# Design review of a nanobody against a Chitinimonas barstar domain protein

The target was a barstar (barnase inhibitor) domain-containing protein from Chitinimonas.

Target sequence: MPLIRIEFVNVSQVEDFYEQLEGQLELDYEMGHSLDAVYDVLTDTEGTIELVWHDAGFSRVALGDWFLRVMDVLNIVSTERDDLTVTLD

Starting nanobody, numbered sequentially along the chain: EVQLVESGGGVVQPGGSLRLSCAASGFPISRYAMHWVRQAPGKGPEWVSWINWKGNNTLYADSVKGRFTISRDNSKNTLYLQMNSLRPEDTALYYCARTNPNDAMQFNAILEKAYSSQGTLVTVSS

Co-folded model of the target and the binder:
Amino acid sequence: MPLIRIEFVNVSQVEDFYEQLEGQLELDYEMGHSLDAVYDVLTDTEGTIELVWHDAGFSRVALGDWFLRVMDVLNIVSTERDDLTVTLD
Amino acid sequence: EVQLVESGGGVVQPGGSLRLSCAASGFPISRYAMHWVRQAPGKGPEWVSWINWKGNNTLYADSVKGRFTISRDNSKNTLYLQMNSLRPEDTALYYCARTNPNDAMQFNAILEKAYSSQGTLVTVSS
Repeated sequence: MPLIRIEFVNVSQVEDFYEQLEGQLELDYEMGHSLDAVYDVLTDTEGTIELVWHDAGFSRVALGDWFLRVMDVLNIVSTERDDLTVTLD
Repeated sequence: EVQLVESGGGVVQPGGSLRLSCAASGFPISRYAMHWVRQAPGKGPEWVSWINWKGNNTLYADSVKGRFTISRDNSKNTLYLQMNSLRPEDTALYYCARTNPNDAMQFNAILEKAYSSQGTLVTVSS
């Protein structure tokens, strides 16, 4: 089973998140830039996912409510699969 | 029927501590991220804290970081907020809220829907 490590660094705009997520996944297609697409891609990805969000407090301030929404999406995915870990650093 | 009932509020002097509880019924909180939100007199709602379903990830508003601790006990279907070093500006009606899984895209709607609970009043005054 592959190990997929996704690290977010210096995320201060919504597009930073999508660019970093898309750039660290090996997709055969372009994913949409929506929270529905995030849910779909993380749910459909095979293997163990280790997701680390560096400086999450800075991102929360910079992104406001949107950051909390993406945290809620990550939470939903983590209840549906046992092989996703999320670390807020 | 889904219900969230807050308790533990009261009147306390600056520097004091309170522990708030949020008892859930009608759903298992073990499946949801949970939030604490507060509303000071004459002001709009202010997000306070978030905790993931396992309780191993937490987030805090800068105004409460280091003083407040969110926690959960999934076996008791209950969410907690430990508030230490309380200040007069912490005076507010506190309420808990859960993620709306059918509308995860609308965080503002989550905050507005959480107002249907009564909340628990915290008053910090000398």

All structures and binding outcomes described here were computed predictions, not measurements.

## CDR1 and CDR2 against the target's M71 to T79 stretch

W53→V decreased predicted affinity relative to the starting design, which served as the parent. The tryptophan had lain against target N75, S78 and T79, with a hydrogen bond to S78 and a backbone hydrogen bond to N75. Valine, small and without a side-chain donor, kept the contacts with N75 and T79 but lost those with S78.

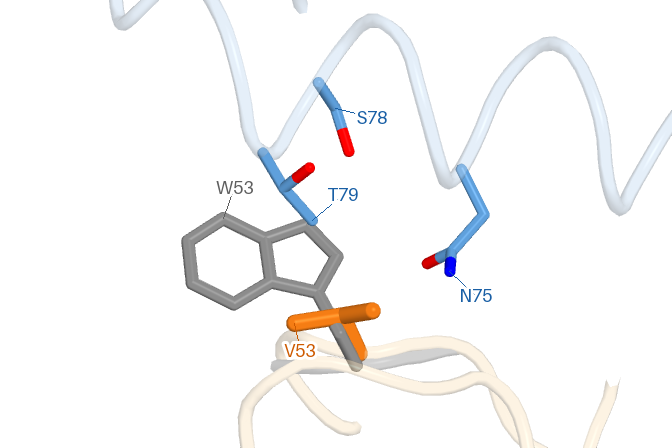
W53→V beside target N75, S78 and T79, with the old side chain gray, the new one orange and target residues blue. Here and below, any dashes link polar atoms that lie close in one sampled model; the text counts only contacts that most of the models share.

The W50→Y mutant was a much poorer predicted binder. Tyrosine still rested on target M71, but the hydrogen bond to target D72 disappeared. An aromatic ring alone seemed insufficient, probably because the tyrosine hydroxyl could not stand in for the indole NH.

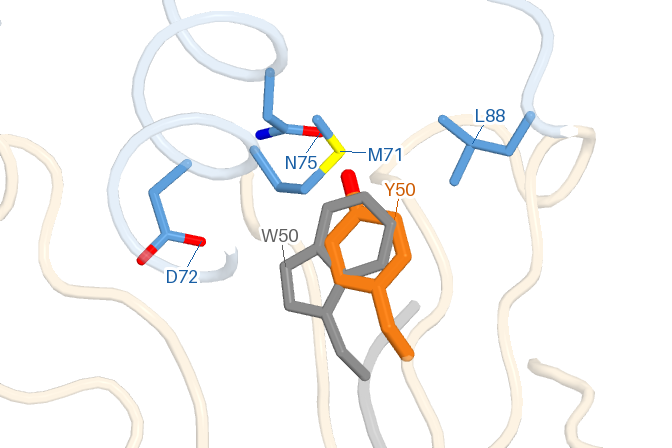
W50→Y with target M71, D72, N75 and L88.

With W53→L, predicted affinity decreased sharply. The mutant could not be placed reliably on the target, so the fate of the contacts with target N75, S78 and T79 was unknown. Leucine may have lacked the flat surface and donor that this polar patch favored.

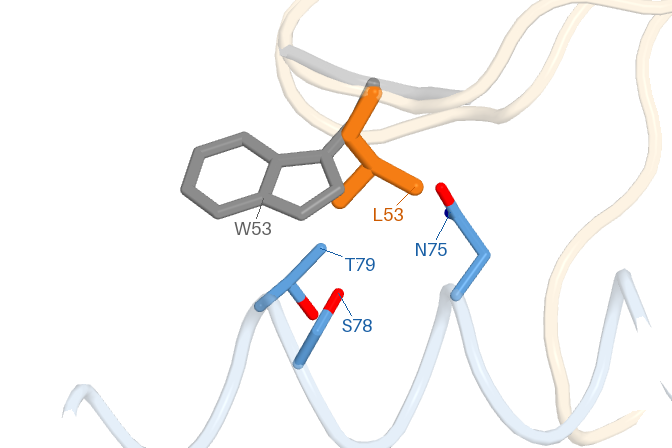
W53→L laid onto the parent's pose, near target N75, S78 and T79.

A33→N made the nanobody a far poorer predicted binder. Alanine had sat against target N75, whereas the mutant had no dependable binding geometry. Crowding by the larger, polar asparagine was a plausible cause.

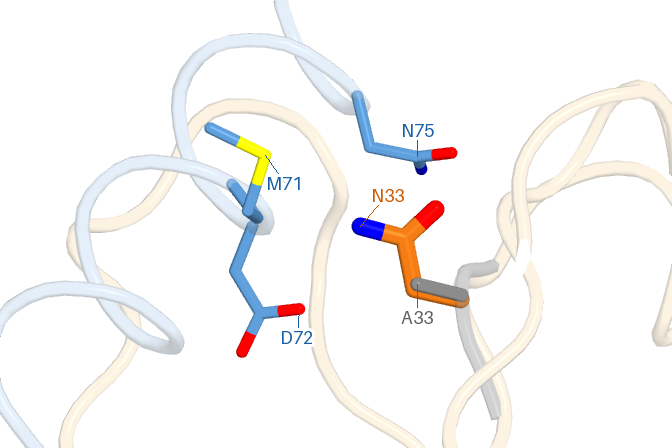
A33→N overlaid on the parent's pose, with target M71, D72 and N75.

A large decrease in predicted affinity followed W50→V. The arrangement of the complex became uncertain, but valine could not have supplied the side-chain hydrogen bond to target D72 and offered less surface for target M71. Together with the tyrosine mutant, this suggested a specific need for the indole.

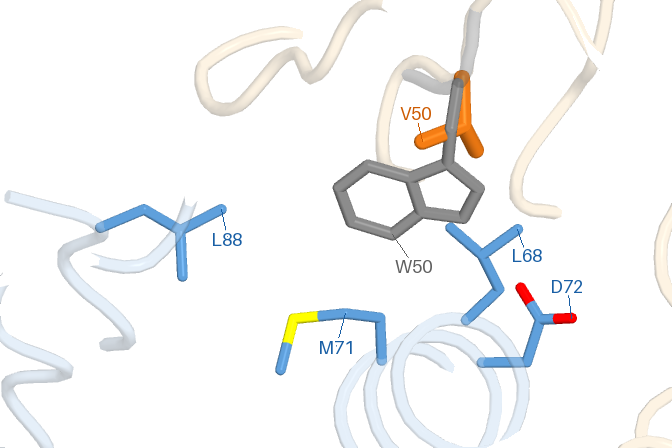
W50→V laid onto the parent's pose, with target L68, M71, D72 and L88.

W53→T gave a much poorer predicted binder. Threonine kept the backbone hydrogen bond to target N75, added another hydrogen bond to it and still touched target T79, but lost target S78. The new bond apparently could not make up for the ring, though the contacts did not explain why valine had cost less. The starting design remained the parent.

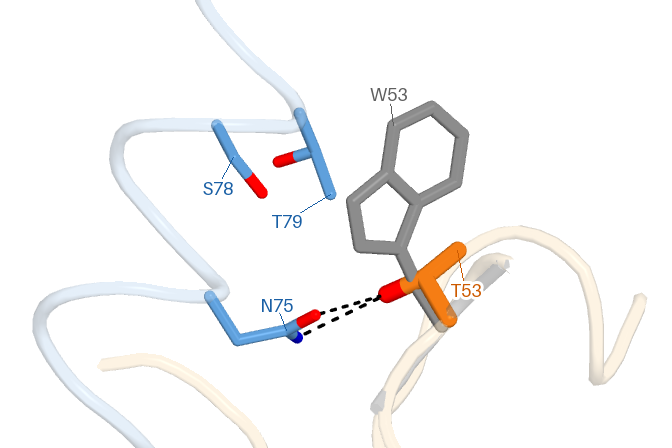
W53→T with target N75, S78 and T79.

## CDR3 near target D36, L68 and R69

M105→W left predicted affinity essentially unchanged. Methionine had touched target D36 and made a backbone hydrogen bond to target R69, while tryptophan found no lasting partner. Binder F107 also lost its contact with R69, and binder R31 gained a hydrogen bond to the backbone of target T79, perhaps offsetting the losses. The mutation was not kept.

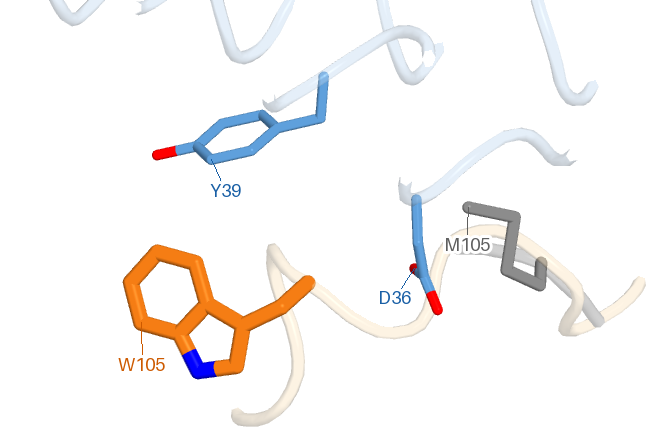
M105→W with target D36 and Y39, the parent laid onto the mutant's pose.

The A104→G mutant was about as good a predicted binder as the parent and was set aside. Alanine had only grazed target R69 and I76, so there was probably little to lose. Glycine made no persistent contact, and binder F107 again came away from R69.

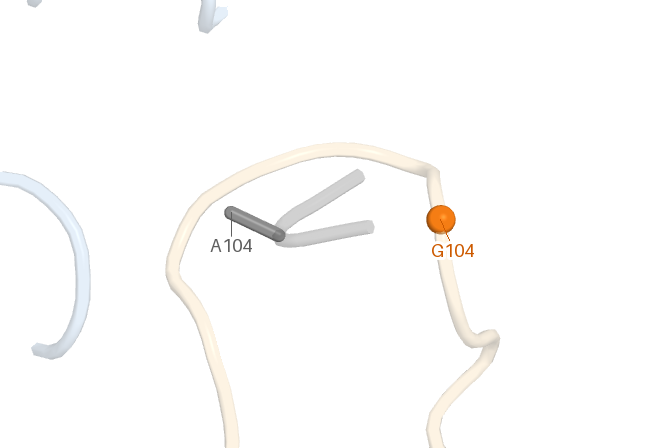
A104→G, the parent laid onto the mutant's pose, with no target residue near enough to draw.

Predicted affinity held level with M105→I, and the parent was retained. Isoleucine gave up the contacts with target D36 and R69 without forming steady new ones. Like the tryptophan mutant, it implied that those methionine contacts contributed little.

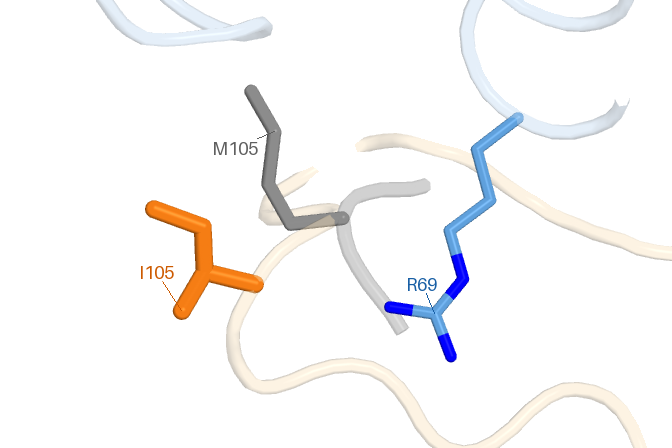
M105→I with target R69, the parent laid onto the mutant's pose.

A109→P increased predicted affinity, and this mutant became the parent. Alanine had made no consistent contact, proline only brushed target L68, and binder F107 lost its packing against target R69, so the contacts did not account for the gain. Proline restricts the backbone and may have steadied CDR3 in a suitable shape.

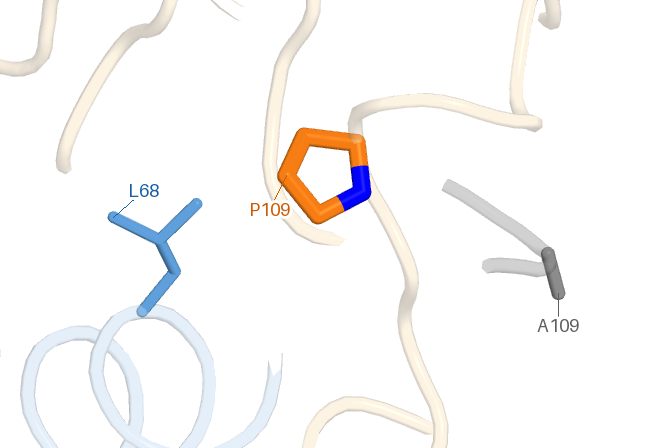
A109→P with target L68, the earlier binder laid onto the mutant's pose.

## Around target D72 and the strand bearing V86 and L88

H35→K yielded a poorer predicted binder than the P109 parent. Histidine had hydrogen-bonded to target D72, but lysine formed no stable contact despite its complementary charge. New packing of binder W50 on target L68 and binder P101 on target I76 did not compensate. Placement of the bonding group seemed to matter more here than charge.

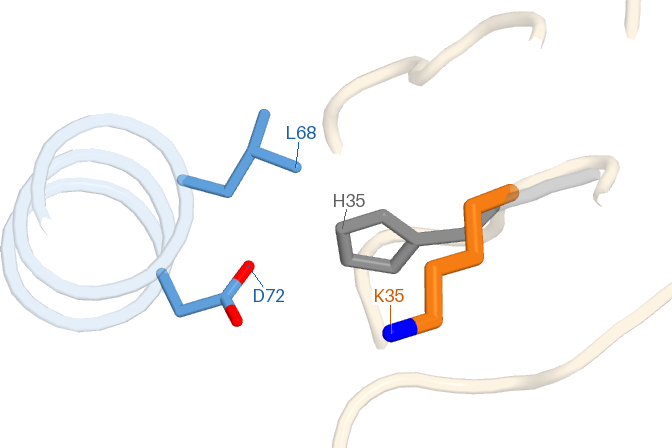
H35→K with target L68 and D72.

Predicted affinity increased with T99→R, which was carried forward alongside P109. Threonine had touched and hydrogen-bonded to target D72. Arginine formed salt bridges with both target D65 and D72 and lay against target R69 and D72. Its long, positively charged side chain probably helped by spanning two acids on the same face of the helix.

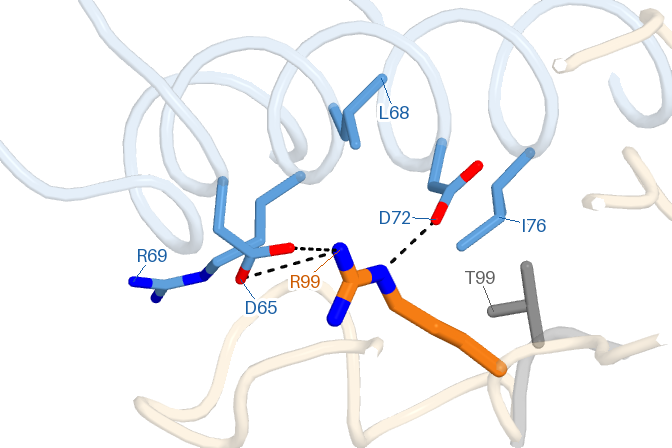
T99→R with target D65, L68, R69, D72 and I76.

N57→G caused a steep decrease in predicted affinity. Asparagine had hydrogen-bonded to the backbone of target V86 and leaned on target L88, and glycine did neither. Farther away, binder R99 lost both salt bridges and its contact with target R69 while meeting target I76, and binder M105 picked up target L35. Removing this side chain may have let the whole interface shift.

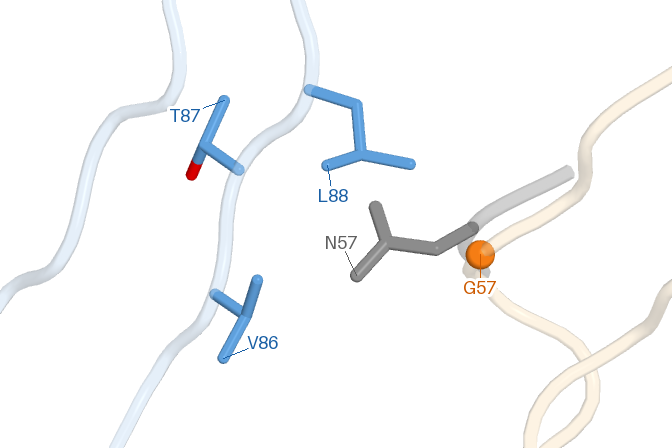
N57→G with target V86, T87 and L88.

The H35→F mutant was a far poorer predicted binder, and no trustworthy complex emerged for it. Phenylalanine could not reproduce histidine's hydrogen bond to target D72 and would presumably have put a larger, nonpolar ring beside that charge. Both replacements at position 35 thus pointed to the value of that bond.

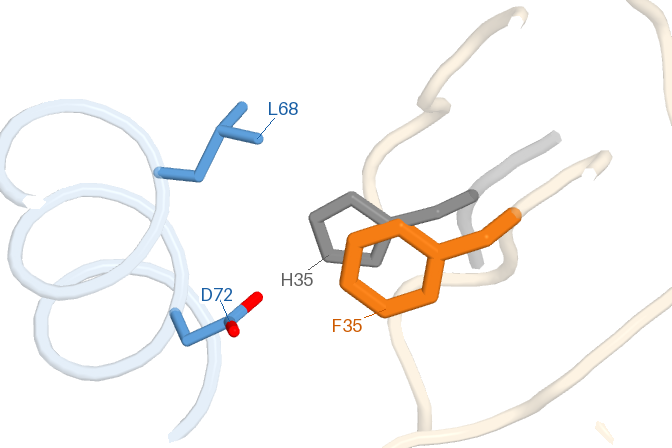
H35→F with target L68 and D72.

N57→L produced a better predicted binder, which became the parent. Leucine gave up the hydrogen bond to the backbone of target V86 but packed against both V86 and L88. Set beside the glycine result, this suggested that the position needed a side chain to cover the hydrophobic strand residues, and that the hydrogen bond was dispensable.

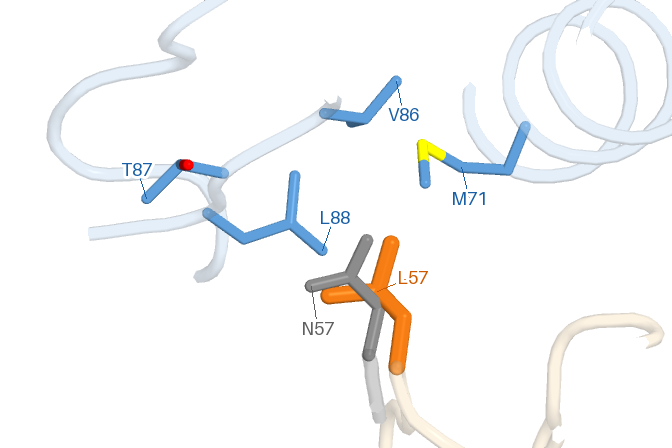
N57→L with target M71, V86, T87 and L88.

R99→S decreased predicted affinity, so arginine stayed. Serine still touched target D72, but the salt bridges to target D65 and D72 were gone, as was the backbone hydrogen bond from binder I110 to D65. Binder M105 gained a contact with target V73. The bridges apparently outweighed any repulsion between arginine and nearby target R69.

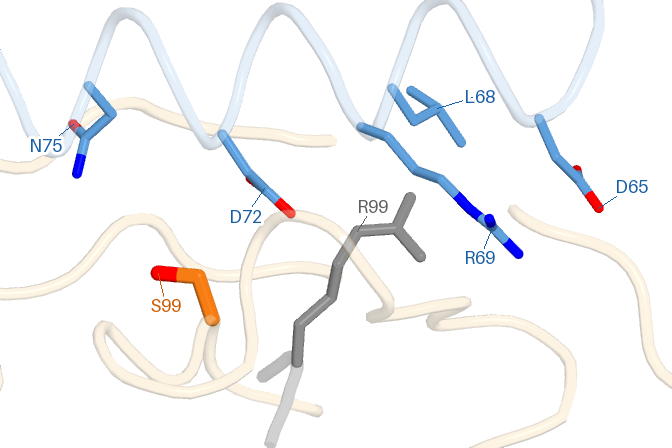
R99→S with target D65, L68, R69, D72 and N75.

## The interface as a whole

The best design carried N57→L + T99→R + A109→P. It was a far better predicted binder than the start, with a confidently modelled interface.

Final sequence: EVQLVESGGGVVQPGGSLRLSCAASGFPISRYAMHWVRQAPGKGPEWVSWINWKGNLTLYADSVKGRFTISRDNSKNTLYLQMNSLRPEDTALYYCARRNPNDAMQFNPILEKAYSSQGTLVTVSS

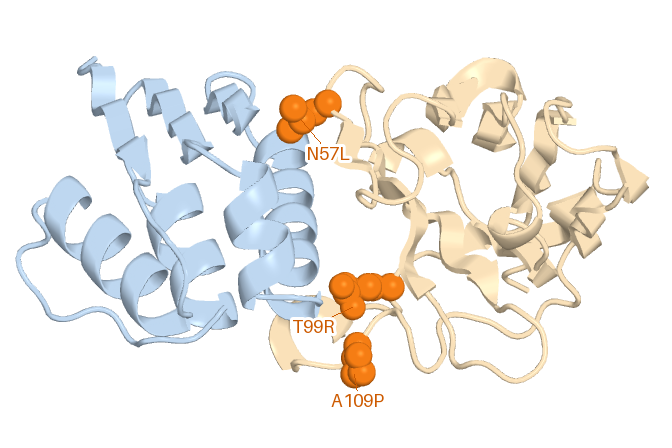
The whole final complex, with the target pale blue, the binder pale orange and side chains that differ from the start as orange spheres.

Along the target helix, the predictions favored well-placed partners for D72: binder H35 and W50 for hydrogen bonds, and R99 for salt bridges to both D72 and D65. They also favored a small alanine at binder position 33 against target N75, and tryptophan at 53 across target N75, S78 and T79.

On the target strand, hydrophobic leucine was preferred at binder position 57, and in CDR3, proline was preferred at 109. Binder W47, L59, D62, F107 and I110 also met the target but were never varied, while positions 104 and 105 tolerated the substitutions tried. The predictions argued against replacing W50 or W53 with smaller residues, enlarging A33, exchanging H35 for lysine or a nonpolar ring, removing the side chain at 57, or putting a short, neutral residue at 99.